# Side-chain replacements in an antibody Fv directed at a peptidoglycan hydrolase

The target was a peptidoglycan hydrolase from Gammaproteobacteria, possibly a single domain of the full protein. Its site consisted of several loops and neighboring strands, presenting both hydrophobic and charged side chains. All structures were computed models, and all binding outcomes were predictions drawn from them rather than measurements.

Target sequence: MAGVDWRWPTAGAVARAFDASAARRGIGIRGQAGQTVVAAADGEVVYSGTALIGYGELIIIKHSATMLSAYGHNRRRLVAEGARVRAGQPIGEMGLDETDQAVLHFEIRRNGEPENPLEFLPPRD

Starting Fv: VH: DVQLVESGGGLVQPGGSRKLSCAASGFTSRVGLDHWVRQAPEMGLEWVAYIRRRGDSKYYGDTVKGRFTISRDNPKNTLFLQMTSLRSEDTAMYYCARTDALSPSLEDKEDYWGQGTSVTVSS VL: NIMLTQSPSSLAVSAGERVTMSCKSTQSVRISGTSENALAWYQQKPGQSPKLLIYWASIRYSGVPDRFTGSGSGTDFTLTINSVQPEDLAVYYCHQYLLPSTFGGGTKLEIK

Computed backbone of the complex, before any changes:
Amino acid sequence: MAGVDWRWPTAGAVARAFDASAARRGIGIRGQAGQTVVAAADGEVVYSGTALIGYGELIIIKHSATMLSAYGHNRRRLVAEGARVRAGQPIGEMGLDETDQAVLHFEIRRNGEPENPLEFLPPRD
Amino acid sequence: DVQLVESGGGLVQPGGSRKLSCAASGFTSRVGLDHWVRQAPEMGLEWVAYIRRRGDSKYYGDTVKGRFTISRDNPKNTLFLQMTSLRSEDTAMYYCARTDALSPSLEDKEDYWGQGTSVTVSS
Amino acid sequence: NIMLTQSPSSLAVSAGERVTMSCKSTQSVRISGTSENALAWYQQKPGQSPKLLIYWASIRYSGVPDRFTGSGSGTDFTLTINSVQPEDLAVYYCHQYLLPSTFGGGTKLEIK
């Protein structure tokens, strides 16, 4: 959708659903600490840092004029701002969220607005 | 049921040191405390310090950087502020605060502040 | 650092009146690449600790009455109280939370 070929950024079940009414701006994907986090699509890293409260170690990738993705609660970031990445490229390692659980916070945004990532990501078994 | 209790304040001489504590109780999860905020007498709020829940990232206000250290003991659900080289302008009520409401991923949003502990720096 | 300027510094109104107060930042508090603004409003009643009213510029915190509305983006933000009640006597602070975080100087609201 929107000309971006999306893939899942990491393995695991969706433990937290997107819910705009509850101010959940993405999904939570449960895995193990240290687990590889990959770019969900080709793009350019436009943010890599820790300055946003609640996101932990955060990477934001711009994929097109309108599409971005965000990857929160890494324990290690493997890419810096300005890096170009390909879909499936390792960009980080899963860390712990604010509740000490190994859950990647993942957002997809259209024109800056969060949308349900499940409407973009390929079906899973 | 939910309480944040600051302690460790009191009277201190300029150049002295103090360690403030903030203990959390009654919370249903181990979500930690994140901030110290202070308020000088008859003044507004001034943000002092933030620590990421894991303790691996810390930020300070310019007026305290280099003199104050934030830390936490997650098993005890306790936040600390180590203050050194205290000055008269550090005189304030010191609050700790839990800011889960600002997290984009958590379903249950909470924002609680303690009652504060007073630090007076006087010669 | 991003500095916040609130205006007016104080105002007094009658119960039932509409109140608008401003918070302006020296730099954008918008999260790069998004439409999200890292800005909150706090209420501090006399003798009490601050309480969260609004976060992400416009989202009302749980239990906050509908009369409180946050709006704005980038560098220019507004808190509106649609029909002021006697219990709204407080100082109101804006707060930006792109680290390092800052507070505005406050707007004191009095009820005639």

Numbering is sequential along each chain. Binder residues carry the prefix VH or VL, and all others belong to the target. Each candidate was made from, and compared with, the running best, initially the starting Fv.

## 1. VL G33→S

The predicted consequence of VL G33→S for complex formation was negligible. In CDR-L1, glycine had only grazed L68 and G112, whereas serine rested against L68. This small addition brought no evident benefit and was not kept.

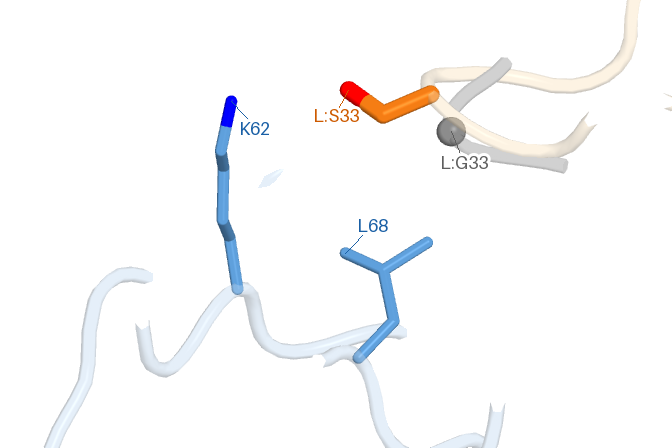
VL G33→S near target K62 and L68, with the old side chain gray, the new one orange and target residues blue. Dashes in these pictures mark polar contacts in a single prediction; the text follows the consensus of the predictions, so the two can differ.

## 2. VH R54→L

For VH R54→L, the computed binding verdict was neutral. Leucine packed against L96, which the CDR-H2 arginine had scarcely reached. Although chemically well matched, the pairing did not displace the running best.

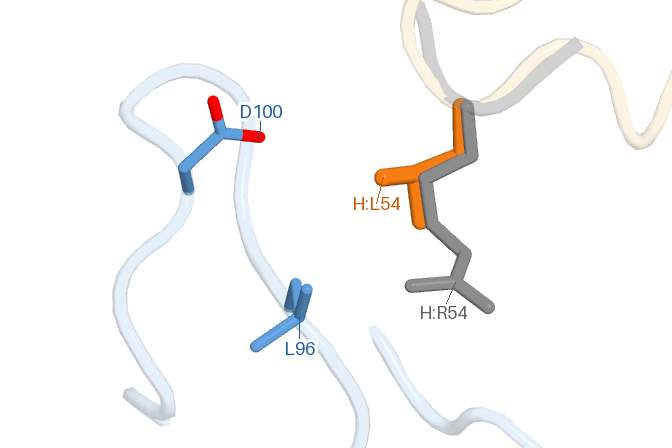
VH R54→L near target L96 and D100.

## 3. VL E36→D + VL L99→A

Put simply, VL E36→D + VL L99→A was predicted to make the binder hold the target far less tightly. The CDR-L1 glutamate had formed salt bridges with R25 and R109, while the CDR-L3 leucine had packed against A51 and I53. Both replacements shortened a contacting side chain, but the candidate could not be placed reliably on the target, so the cause remained unresolved. It was discarded.

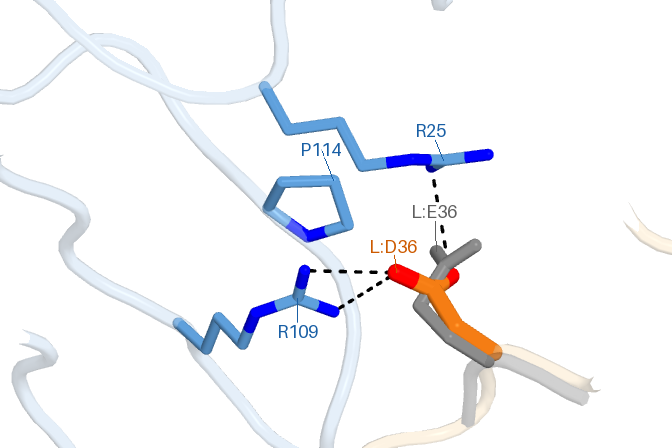
VL E36→D near target R25, R109 and P114.

## 4. VH S105→D + VL L99→Y

Modeling suggested that, upon VH S105→D + VL L99→Y, the binder lost affinity. In CDR-H3, serine had lain against H105 of the target. Aspartate instead formed a salt bridge with R16 and a hydrogen bond with H73, but approached the like-charged D97. Tyrosine preserved the leucine's backbone hydrogen bond to A51 while losing I53. Either charge repulsion or poorer packing could have been responsible, and neither replacement was kept.

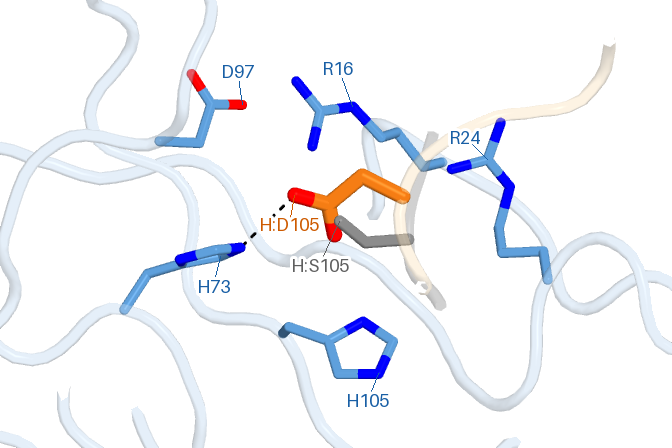
VH S105→D near target R16, H73, D97 and H105.

## 5. VH R30→T + VH S105→R

With VH R30→T + VH S105→R, engagement was expected to be impaired. Threonine gave up a marginal CDR-H1 contact with D100. The new arginine mirrored the earlier aspartate, pairing with D97 but lying near the like-charged R16. A surface bearing both charges may therefore have suited neutral serine better, although neither charged variant was tested alone. The pair was rejected.

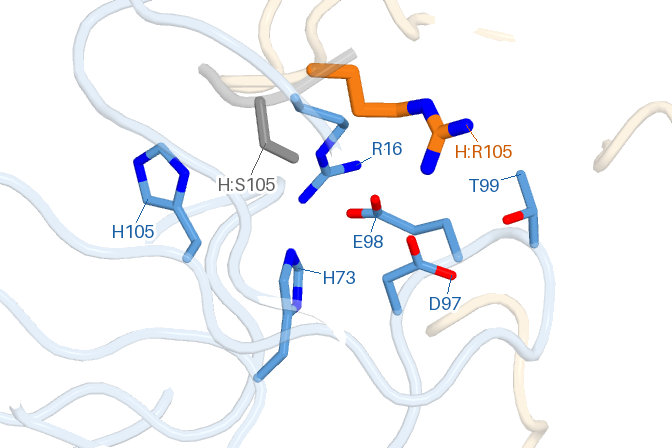
VH S105→R near target R16, D97, T99 and H105.

## 6. VL T34→F

The predicted consequence of VL T34→F was a large gain in complex formation. Threonine had packed only against R109, whereas phenylalanine also reached L52, Y55, I60 and A70. The ring apparently filled a largely hydrophobic pocket that the small polar side chain could not. Around it, VL I31 gained contact with Y47, and VL W56 with L52 and Y55. This candidate became the running best.

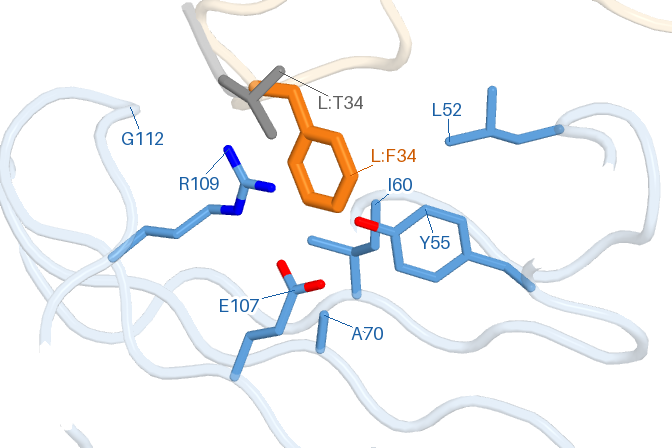
VL T34→F among target L52, Y55, I60, A70 and R109.

## 7. VL S35→F

For VL S35→F, the modeled binding verdict was neutral. Serine had hydrogen-bonded to G112 and E113, while phenylalanine only packed against them, and VL Y97 lost contact with I53. The larger surface may have offset the missing bonds. Serine was retained.

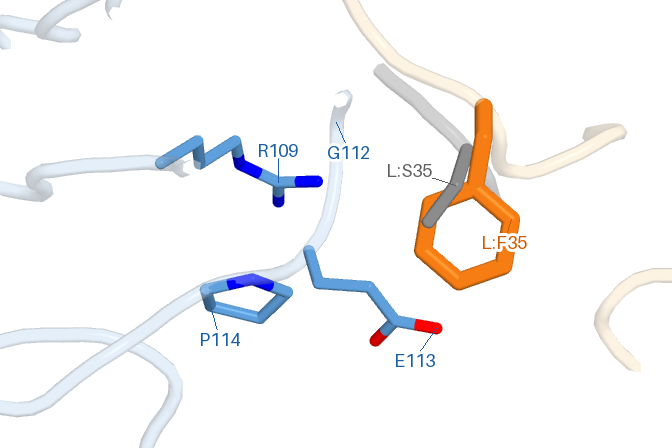
VL S35→F near target G112 and E113.

## 8. VH R30→K + VH R53→Y

In short, VH R30→K + VH R53→Y was predicted to leave binding about as tight as before. In the running best, VH R30 formed a salt bridge with D100, which lysine did not maintain. Tyrosine in CDR-H2 lay against E98 and D100, where arginine had merely brushed E98. The changes may have balanced, or both mattered little, and neither was kept.

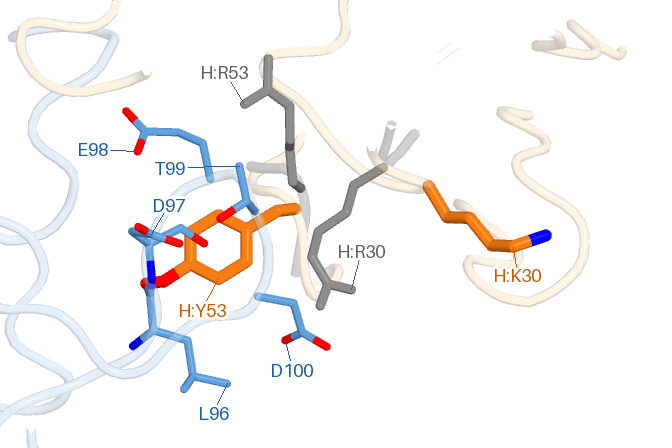
VH R30→K + VH R53→Y near target E98 and D100.

## 9. VH T99→Q + VL L99→I

Modeling indicated that the binder retained its affinity upon VH T99→Q + VL L99→I. Neither threonine nor glutamine in CDR-H3 touched the target consistently. Isoleucine reproduced leucine's backbone hydrogen bond with A51 and its packing against A51 and I53, as befitted an aliphatic residue of equal size. The running best stood.

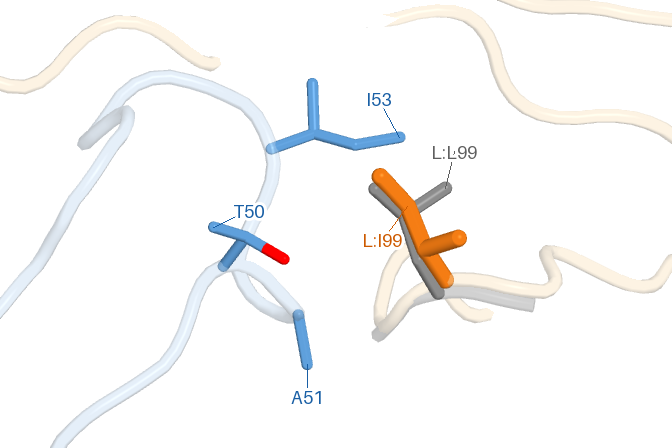
VL L99→I near target A51 and I53.

## 10. VH Y50→N + VH R53→K

With VH Y50→N + VH R53→K, engagement was expected to be preserved. Asparagine lost the CDR-H2 tyrosine's contact with I53, but VH L33 and VH L102 now packed there, perhaps compensating. Lysine exchanged a slight contact with E98 for a salt bridge with D100. The pair was not carried forward.

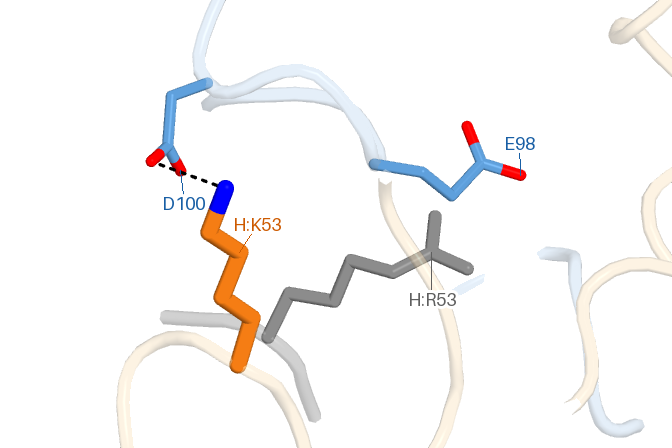
VH R53→K near target E98 and D100.

## 11. VL Y97→M + VL L98→Y

The computed consequence of VL Y97→M + VL L98→Y was a loss in complex formation. Locally, CDR-L3 seemed well served: methionine kept I53 and added a backbone hydrogen bond to it, while tyrosine kept L52 and added A51. However, VL F34 and VL W56 lost L52, and VL I31 lost Y47. The pair may thus have disturbed the packing around the pocket, and it was discarded.

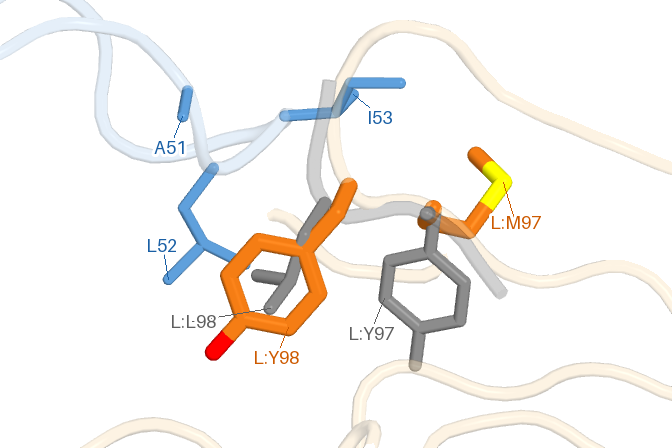
VL Y97→M + VL L98→Y near target A51, L52 and I53.

## 12. VH R53→K + VL E36→D

For VH R53→K + VL E36→D, the predicted binding verdict was favorable. Lysine packed against L96 and E98 and hydrogen-bonded to the L96 backbone, where arginine had hardly engaged. Aspartate maintained the salt bridges with R25 and R109, and VL S32 gained contact with V46. Neither replacement was isolated, but both entered the running best. The tolerance of aspartate cast suspicion on the alanine in candidate 3, although that candidate had also lacked VL F34.

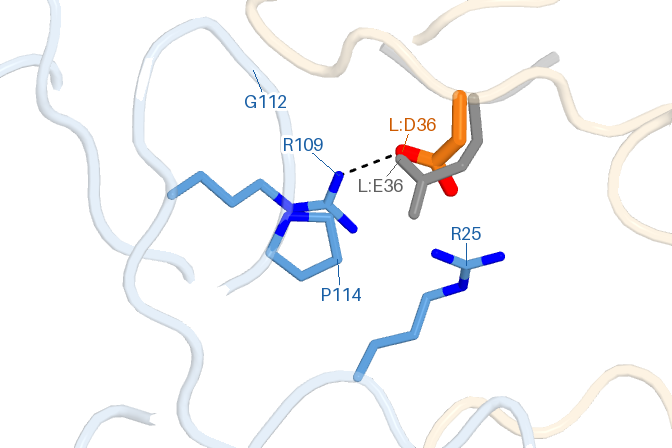
VL E36→D near target R25 and R109.

## 13. VH K53→L

Put simply, VH K53→L was predicted to leave the binder holding about as tightly. Leucine kept the contact with E98 but lost both the packing and the hydrogen bond at L96. Those interactions, and the positive charge, therefore appeared dispensable. Lysine nevertheless remained.

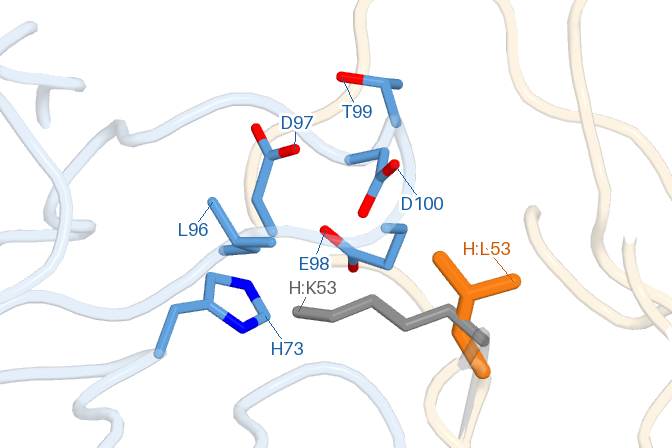
VH K53→L near target L96 and E98.

## 14. VH R54→D + VH L102→F

Modeling suggested that, upon VH R54→D + VH L102→F, the binder gained affinity. Aspartate abandoned the arginine's contact with L96, while phenylalanine in CDR-H3 packed against I53, which leucine had only skimmed. VH R52 also gained packing against E57. Better coverage of the hydrophobic I53 was a plausible explanation, but the contributions could not be separated. Both replacements joined the running best.

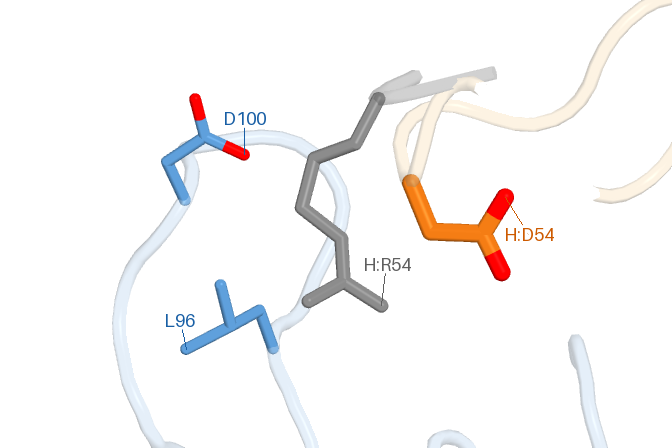
VH R54→D near target L96 and D100.

## 15. VH S29→F + VL S32→P

With VH S29→F + VL S32→P, engagement was expected to be unchanged. Phenylalanine in CDR-H1 just reached T99, where serine had made no lasting contact. Proline, which cannot donate a hydrogen bond, lost serine's bond to the V46 backbone and packed against Y47 instead. The exchange appeared even and was not adopted.

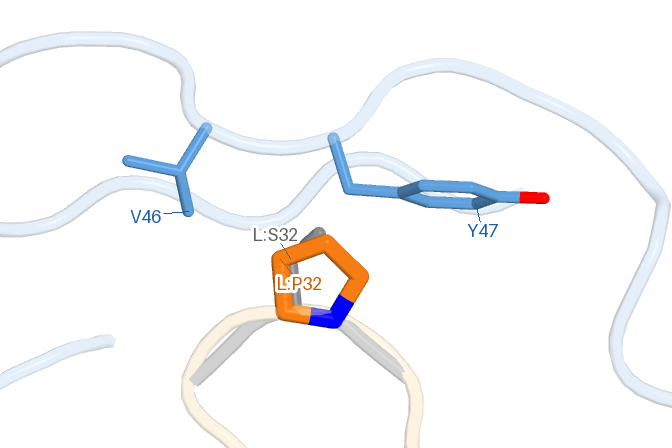
VL S32→P near target V46 and Y47.

## 16. VH L106→R

The predicted consequence of VH L106→R for complex formation was minimal. Like leucine, the CDR-H3 arginine packed against E98, without forming a salt bridge. VH F102 also lost contact with I53, a caution against crediting that contact alone for the earlier gain. Leucine was retained.

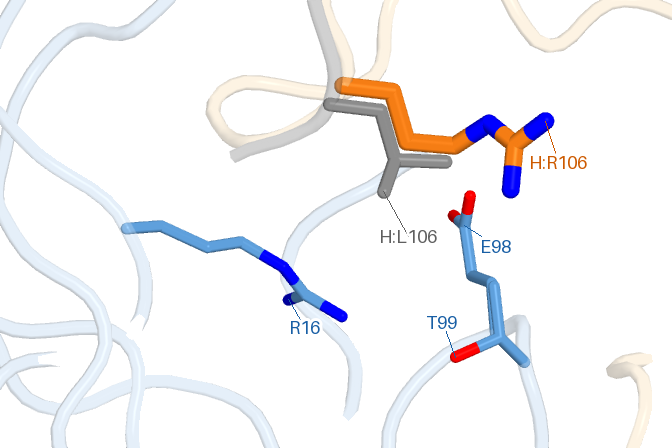
VH L106→R near target R16, E98 and T99.

## The resulting design and what the target favored

Candidate 14 was the overall best, carrying VH R53→K + VH R54→D + VH L102→F + VL T34→F + VL E36→D. It was predicted to bind far better than the starting Fv, with a confidently modeled interface.

Final Fv: VH: DVQLVESGGGLVQPGGSRKLSCAASGFTSRVGLDHWVRQAPEMGLEWVAYIRKDGDSKYYGDTVKGRFTISRDNPKNTLFLQMTSLRSEDTAMYYCARTDAFSPSLEDKEDYWGQGTSVTVSS VL: NIMLTQSPSSLAVSAGERVTMSCKSTQSVRISGFSDNALAWYQQKPGQSPKLLIYWASIRYSGVPDRFTGSGSGTDFTLTINSVQPEDLAVYYCHQYLLPSTFGGGTKLEIK

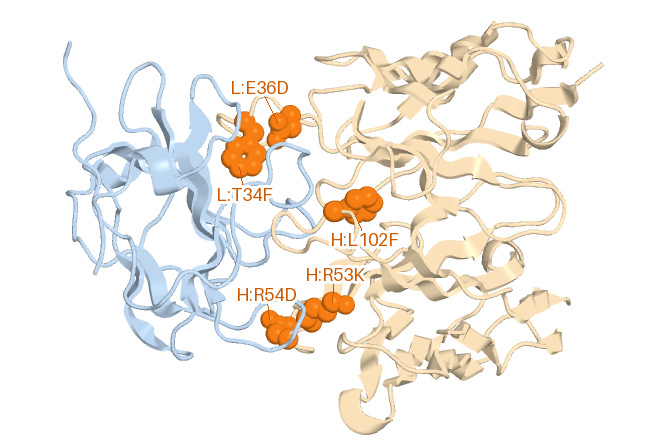
The final complex, with the target pale blue, the binder pale orange and side chains differing from the start shown as orange spheres.

Above all, the predictions favored a large hydrophobic ring at VL 34, set among L52, Y55, I60, A70 and R109 and supported by VL I31 and VL W56. The neighboring A51–I53 loop was best served by VL Y97, VL L98, leucine or isoleucine at VL 99, and possibly phenylalanine at VH 102.

Around this hydrophobic center, the favored designs kept an acidic residue at VL 36 facing R25 and R109, VH R52 paired with E57, and VH P104 bonded through its backbone to R25. A small neutral residue appeared preferable at VH 105, whereas VH 53, VH 106 and VL 35 tolerated quite different side chains.

On evidence drawn from paired replacements, the predictions argued against either charge at VH 105, alanine or tyrosine at VL 99, and CDR-L3 changes that loosened the packing around L52.